# Tuning a minibinder against an Edwardsiella LuxR-type protein

The starting design is an 81-residue helical minibinder that rests against a LuxR-type helix-turn-helix domain protein from Edwardsiella. Every structure here is a prediction, and every verdict on binding is computed from those structures rather than measured.

Target sequence: MNREYYRHGNVYIWGDSTYEKYGVMKLLQLIDSVYLVKAGSLSFTLRSCVEEIHIYCLSDSPLLGMANRIDRIRKKHTSKIIIFLPASVPRASIDYMYNVSVIPYCRTLLRMLLLLKAALYTNRYDLIRKNKFKESSGKYAFYQTLRSENISKIATKLQISPKTVYSHRTNYTRKILGFKHRQVARLFFIGCNIDI

Starting binder: HLFFEKKNSPRGKLLRKQIRELSDQIVDLAHKEQMTYVDLVEAGDDDKKIDKYRKKLAEIEKKIEKKEKQLQKKLEQYAAL

Here is the predicted structure of the unmutated complex.
Amino acid sequence: MNREYYRHGNVYIWGDSTYEKYGVMKLLQLIDSVYLVKAGSLSFTLRSCVEEIHIYCLSDSPLLGMANRIDRIRKKHTSKIIIFLPASVPRASIDYMYNVSVIPYCRTLLRMLLLLKAALYTNRYDLIRKNKFKESSGKYAFYQTLRSENISKIATKLQISPKTVYSHRTNYTRKILGFKHRQVARLFFIGCNIDI
Amino acid sequence: HLFFEKKNSPRGKLLRKQIRELSDQIVDLAHKEQMTYVDLVEAGDDDKKIDKYRKKLAEIEKKIEKKEKQLQKKLEQYAAL
């Protein structure tokens, strides 16, 4: 059986791909490397981080139902979480919670290393939202159509035209979440019980 | 011995300083990018805010790309010492 996780100090590395988990472990070792850090001017290393950090390597994971999987991961840990996303998942598709950082697909190892470093150094309290999510007709329409609610009922509930419901849903899907194709967004969100 | 002296030369020390500065600037921009995505998701139906934050994200990405190219060049110069 493959390991469920690898460990680097207080950092736990999870995911379906042993290859990806090993690669992330190597990136953490580079961040801790003394070679690029001179004595007396050391940047902080992972050794000075006392809180647990959970890294989930989802780049090669199935897209189907991934939003629900991420929601369960978020609820499983109160500590900092970092998620490597597949190329097909836009960065804004994750409903931000106060302790989650996401790393989109990166074409270069240099970019991946720097984004991982940024996520490791982000104070999780910087991610705490001070205001509740604004209610949004596009968000409501998107999630209600995932639950098979018809557009006429949505339009009536929101007191807007069906044409406006379609327009707001399209804006939410493409401009806010960042999905090019609603079908991909549907696969990602299957089984997700996001409270609206 | 000689290889270590070139990297500890004034030019080698300057390159290390420039590499660290560029790395820190990209890390700061990546943090701002993440916070801007939070703002975007919270914009709701406000088309003006959506457009504003999308534009800001594009500007941040352009800055990161420029600094990453500069960083790569400095890393190559340092490796050639």

The binder meets the target through helices 2 and 3 and the loop between them. At one end, its Ile26, Val27, Leu71 and Leu75 cover a target helix bearing Leu110, Leu114, Lys117 and Ala118, while its Glu61 and Glu68 pair with the target's Arg111. In the middle, the binder's Tyr37 lies on the target's Arg91 and Ala92. At the other end, its Val41 meets the target's Tyr96 and Phe133, its Asp45 hydrogen-bonds to the target's Ser137, and its Arg54 to the backbone of the target's Lys175.

Each trial makes two swaps in the template, the best binder so far, and is judged against it.

## Trial 1: Positions 32 and 34

With glutamate in place of Lys32 and phenylalanine in place of Gln34, predicted binding is far weaker. Both sit on helix 2, and neither residue at 32 holds a steady contact. Gln34 grazes the target's Arg91, Thr122 and Leu127, and the ring only brushes its Arg91 and Asp126. These charged neighbours may suit an aromatic poorly, but the contacts do not explain so large a drop.

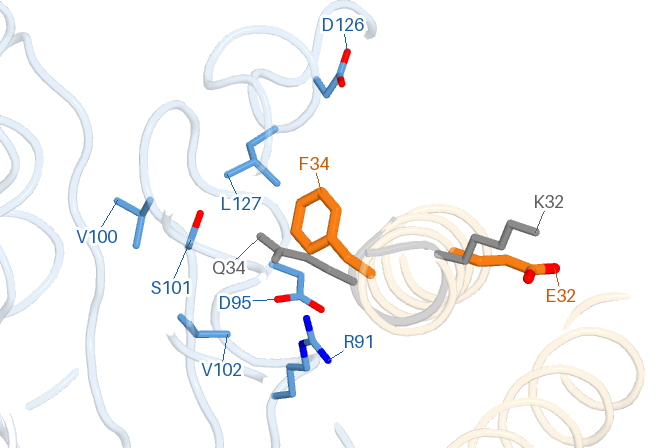
Phenylalanine in place of Gln34 and glutamate in place of Lys32, shown with the target's Arg91, Asp126 and Leu127; old side chains are gray, new ones orange and target residues blue. Throughout, dashed lines are the polar contacts of just the one model drawn; the discussion ignores those that don't recur across predictions.

## Trial 2: Positions 34 and 35

Lysine in place of Gln34 and arginine in place of Met35 make computed binding go up. Lys34 lightly touches the target's Val100, Ser101 and Leu127, while Arg35 gives up methionine's faint contact with that leucine. Added positive charge on helix 2 may help, though no firm new contact accounts for the gain. This variant becomes the template.

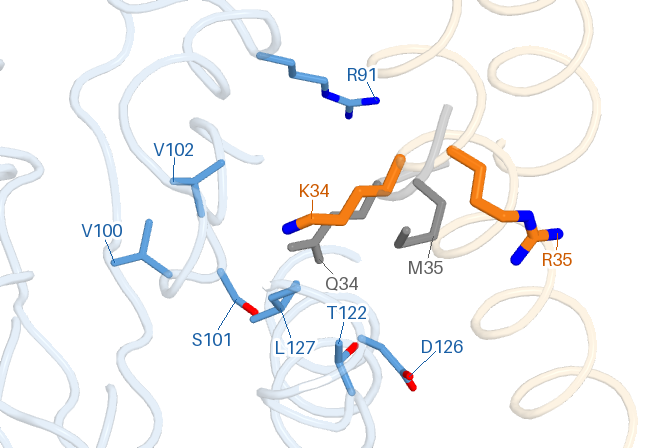
Lysine in place of Gln34 and arginine in place of Met35, with the target's Val100, Ser101 and Leu127.

## Trial 3: Positions 16 and 64

A variant with isoleucine in place of Arg16 and tyrosine in place of Ile64 ranks lower. Position 16 has no steady partner before or after. On helix 3, the tyrosine keeps isoleucine's contact with the target's Arg111 and also reaches its Leu115. Farther off, the binder's Asp45 and Asp47 lose hydrogen bonds to the target's Gly138 and Asn171, so the bulky ring may shift the binder's seating.

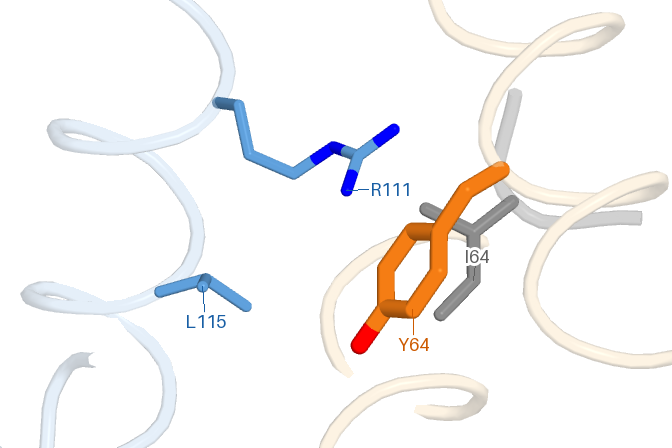
Tyrosine in place of Ile64, with the target's Arg111 and Leu115.

## Trial 4: Positions 24 and 68

Predicted affinity falls sharply with threonine in place of Asp24 and leucine in place of Glu68. Thr24 drops aspartate's salt bridge to the target's Lys117. Leu68 still lies against the target's Leu110 and Arg111, but cannot reproduce glutamate's salt bridge to that arginine or its hydrogen bond to the target's Thr108. The binder's Glu65 picks up the arginine, apparently too little to make up for removing two acids from a basic surface.

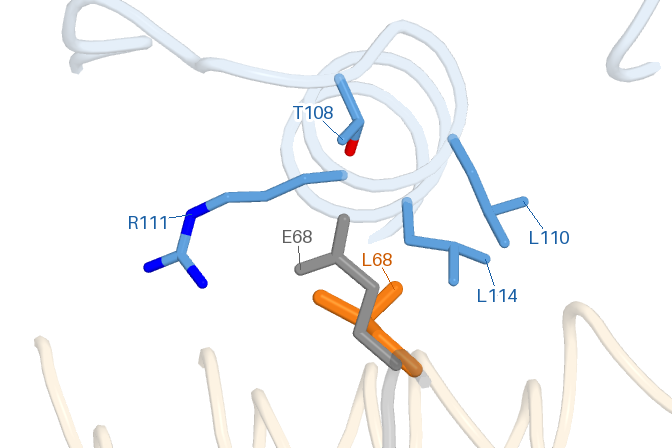
Leucine in place of Glu68, with the target's Thr108, Leu110, Arg111 and Leu114.

## Trial 5: Positions 16 and 51

Glutamine in place of Arg16 and glutamate in place of Asp51 leave computed binding about level. Gln16 gains a glancing contact with the target's Tyr35, and Glu51 loses one with its Lys175. Both positions seem peripheral in this template, which is kept.

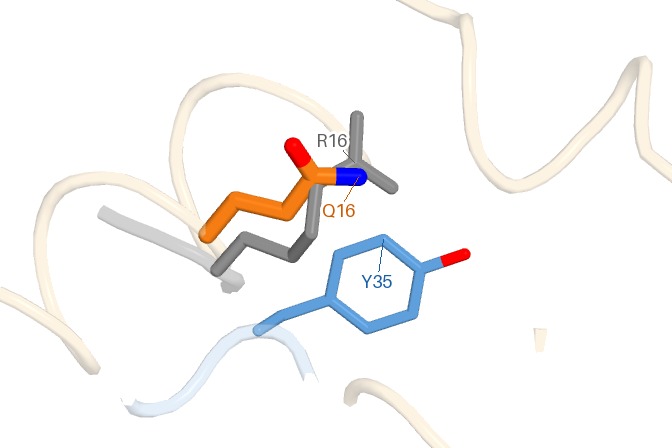
Glutamine in place of Arg16, with the target's Tyr35.

## Trial 6: Positions 44 and 51

With isoleucine in place of Gly44 and lysine in place of Asp51, the design underperforms in silico. The loop glycine only skims the target, whereas isoleucine presses on its Ser136 and Tyr172. However, the binder's Leu40 and Asp45 lose their packing on the target's Ile176 and Ser137. A branched residue may strain the turn, and Lys51, which finds no partner, puts a like charge near the target's Lys175.

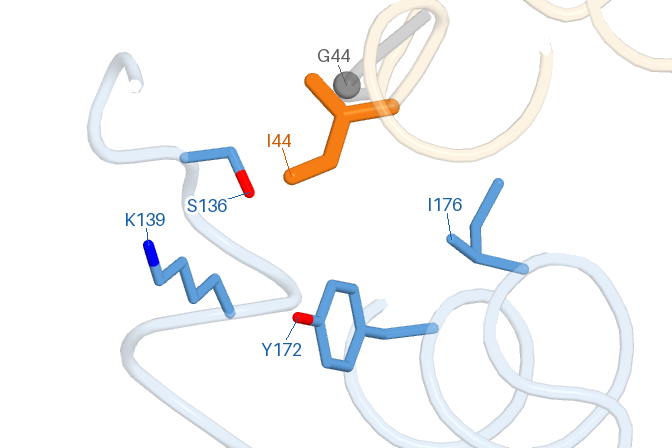
Isoleucine in place of Gly44, with the target's Ser136, Tyr172 and Ile176.

## Trial 7: Positions 71 and 75

Lysine in place of Leu71 and glutamate in place of Leu75 send computed binding far down. In the template, both helix 3 leucines cover the target's Leu110, and Leu71 also covers its Leu114. The variant yields no reliable bound arrangement, plausibly because charged groups are costly to bury against this oily patch.

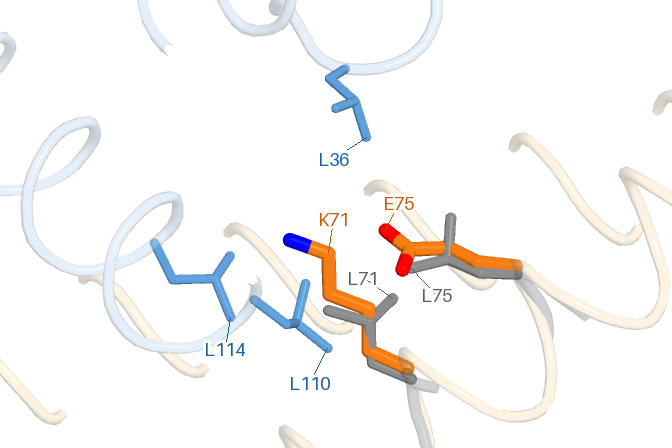
Lysine in place of Leu71 and glutamate in place of Leu75, laid onto the template's pose beside the target's Leu36, Leu110 and Leu114.

## Trial 8: Positions 23 and 71

The design with proline in place of Ser23 and valine in place of Leu71 ranks much lower. Proline trades serine's hydrogen bond to the target's Lys117 for contact with its Leu114, and is liable to kink helix 2. The shorter valine keeps the target's Leu110 but no longer reaches Leu114, and the binder's Leu75 slips off the patch. Either swap could be responsible.

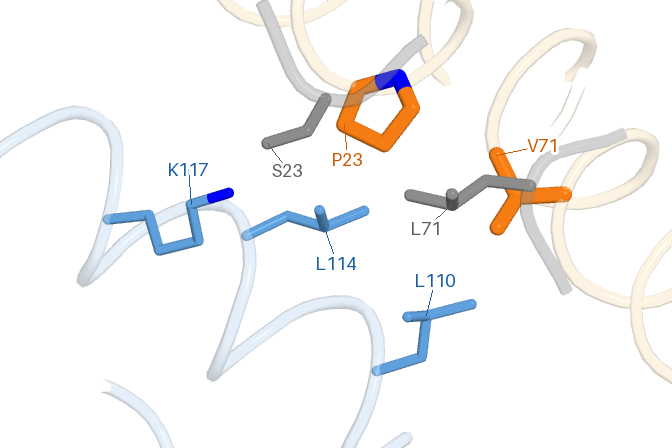
Proline in place of Ser23 and valine in place of Leu71, with the target's Leu110, Leu114 and Lys117.

## Trial 9: Positions 16 and 64

Predicted binding is much weaker with isoleucine in place of Arg16 and leucine in place of Ile64. Ile16 again has no lasting contact. Leu64 only grazes the target's Arg111, where isoleucine sat firmly, and the binder's Asp24 and Val41 lose the target's Lys117 and Phe133. Since trial 3 shares Ile16, leucine appears to suit position 64 less than tyrosine does, though Ile16 may contribute to both losses.

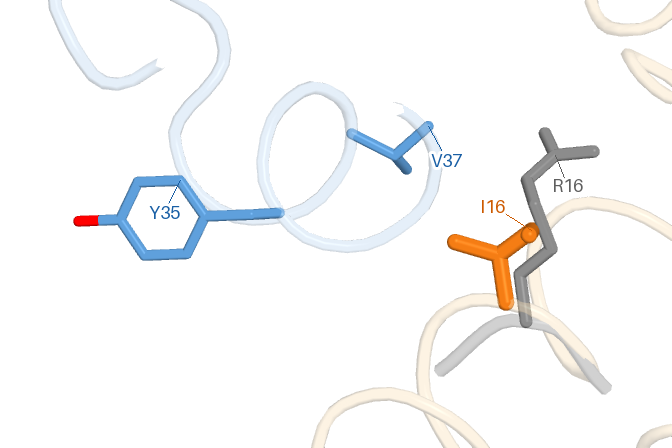
Isoleucine in place of Arg16, with the target's Tyr35 and Val37.

## Trial 10: Positions 42 and 54

Arginine in place of Glu42 and isoleucine in place of Arg54 cause a steep fall in predicted affinity. The variant cannot be placed on the target with confidence. In the template, Glu42 pairs with the target's Arg129, which an arginine would tend to repel. Arg54 hydrogen-bonds to the backbone of the target's Lys175, which isoleucine's side chain cannot do.

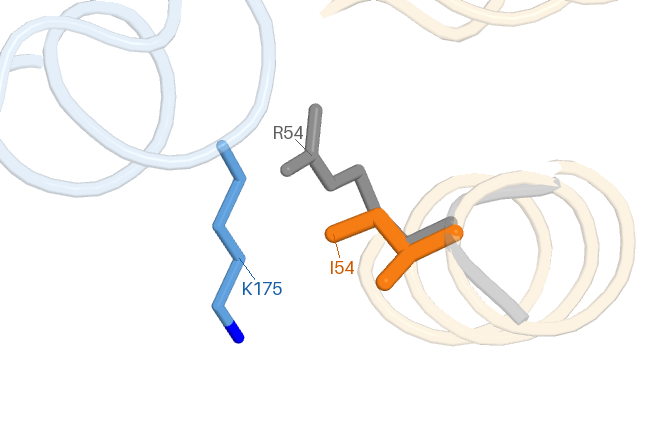
Isoleucine in place of Arg54, laid onto the template's pose beside the target's Lys175.

## Trial 11: Positions 31 and 41

Computed binding goes down with tryptophan in place of His31 and aspartate in place of Val41. The tryptophan leans on the target's Asp126, abandoning histidine's packing and backbone hydrogen bond at the target's Ala118. Asp41 contacts the target's Tyr96 and pairs with its Arg129, but leaves the Phe133 and Ile176 that valine covered. The new salt bridge may be a poor exchange for nonpolar burial.

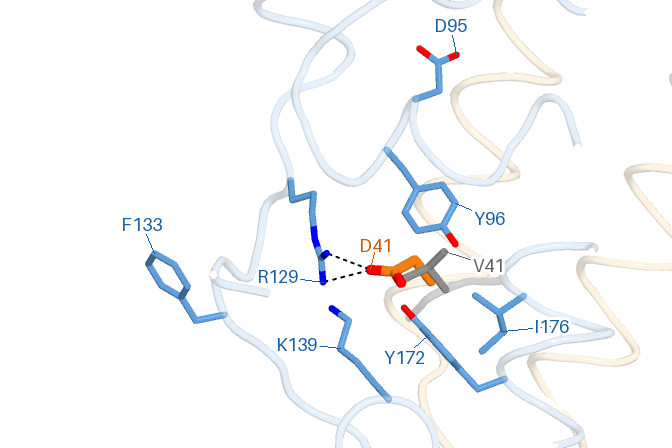
Aspartate in place of Val41, with the target's Tyr96, Arg129, Phe133 and Ile176.

## Trial 12: Positions 54 and 65

With glutamate in place of Arg54 and glutamine in place of Glu65, the binder underperforms badly in silico. No dependable pose emerges. Glu65 has only a marginal contact with the target's Arg111 to lose, so suspicion falls on position 54. Glutamate might seem a match for the target's Lys175, but arginine bonds to that residue's backbone, and a carboxylate has no hydrogen to donate there.

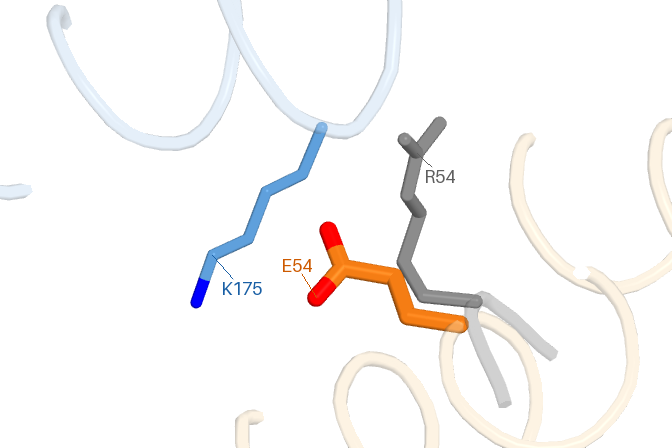
Glutamate in place of Arg54, with the target's Lys175.

## Trial 13: Positions 26 and 54

Methionine in place of Ile26 and glutamine in place of Arg54 give weaker predicted binding. Methionine preserves the contact with the target's Leu114. Glutamine rests against the target's Lys175 without the backbone hydrogen bond, and the binder's Glu68 stops packing on the target's Arg111. Every replacement of Arg54 has accompanied a loss, suggesting that its reach and donor groups matter, although none is tested alone.

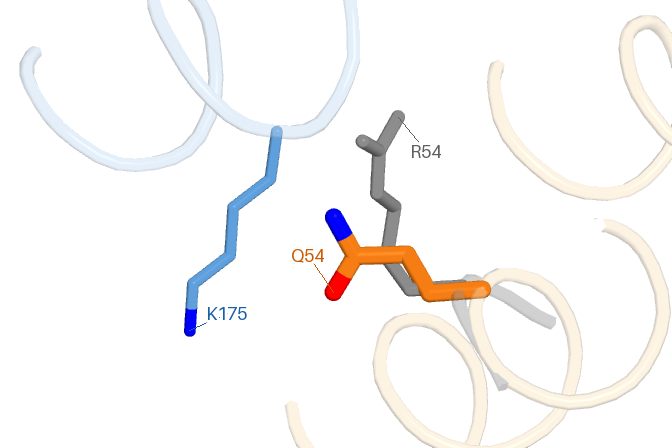
Glutamine in place of Arg54, with the target's Lys175.

## Trial 14: Positions 30 and 41

Predicted affinity rises with phenylalanine in place of Ala30 and phenylalanine in place of Val41. Where alanine hardly reaches the target, Phe30 lies across its Arg111, Leu114 and Leu115. Phe41 keeps valine's contacts with the target's Phe133 and Ile176 and extends to its Ala92, Leu177 and Ile196.

Both helix 2 rings seem to fill nonpolar space left open by smaller residues, and their shares of the gain cannot be separated. The binder's Ser23 also gains a backbone hydrogen bond to the target's Leu36, while its His31, Glu42 and Ile64 give up contacts. This variant becomes the template.

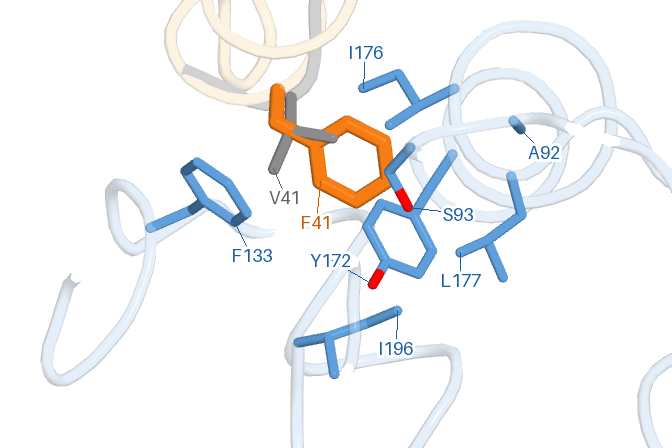
Phenylalanine in place of Val41, with the target's Ala92, Phe133, Ile176, Leu177 and Ile196.

## Trial 15: Positions 34 and 72

Glutamate in place of Lys34, together with methionine in place of Gln72, ranks lower. In the current template, Lys34 forms a salt bridge with the target's Asp95. Glutamate turns instead to the target's Arg91 and Tyr125, and the binder's Phe41 loses the target's Ile196. Met72 sits more firmly than glutamine on the target's Leu110, evidently without offsetting the cost.

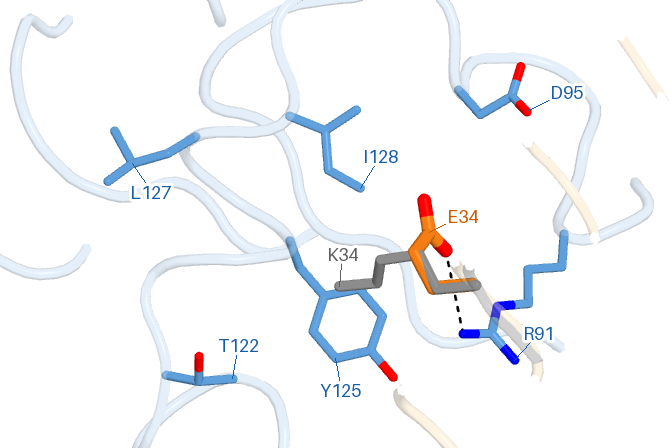
Glutamate in place of Lys34, with the target's Arg91, Asp95 and Tyr125.

## Trial 16: Positions 34 and 75

With glutamate in place of Lys34 and phenylalanine in place of Leu75, computed binding goes down. Glu34 again exchanges the target's Asp95 for its Arg91. Phe75, like the leucine in this template, only skims the target's Leu110, and the binder's Ile19 and Ser23 lose the target's Tyr35 and Leu36. Two losses sharing Glu34 suggest that lysine is the better fit, perhaps because the binder's Glu33 can already pair with that arginine.

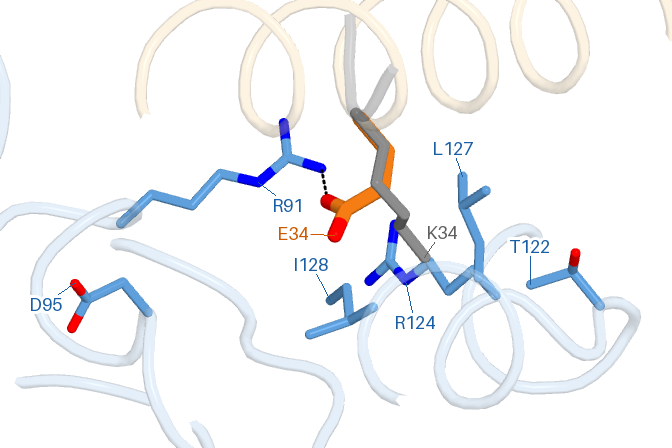
Glutamate in place of Lys34, with the target's Arg91 and Asp95.

## The resulting design

The best design is that of trial 14, whose Phe30 and Phe41 join Lys34 and Arg35 from trial 2. Its predicted binding is far stronger than the starting design's, and its interface is modelled with confidence.

Final binder: HLFFEKKNSPRGKLLRKQIRELSDQIVDLFHKEKRTYVDLFEAGDDDKKIDKYRKKLAEIEKKIEKKEKQLQKKLEQYAAL

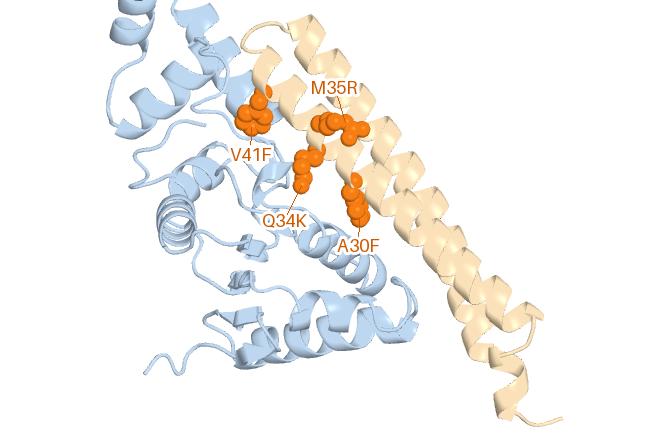
The whole final complex, with the target pale blue, the binder pale orange and the side chains that differ from the start as orange spheres.

## What this target wants

The predictions favor nonpolar side chains over two patches. The binder's Ile26, Phe30 and Leu71 cover the target helix around Leu114, and its Phe41 fills the site around the target's Phe133 and Ile176. Aromatic bulk is favored at 30 and 41, at least as a pair.

Around these patches, the models favor acids at binder positions 24, 33, 61 and 68, facing the target's Lys117, Arg91 and Arg111, and lysine at 34, facing its Asp95. Ser23, Asp45 and Arg54 of the binder supply hydrogen bonds to the target's backbone.

Because every swap comes paired, the cautions are inferences. The predictions argue against charges at binder positions 41, 71 and 75, proline at 23, glutamate or phenylalanine at 34, bulk at Gly44, and replacing Arg54. An added contact is not enough when the variant also loosens those that already seat the binder.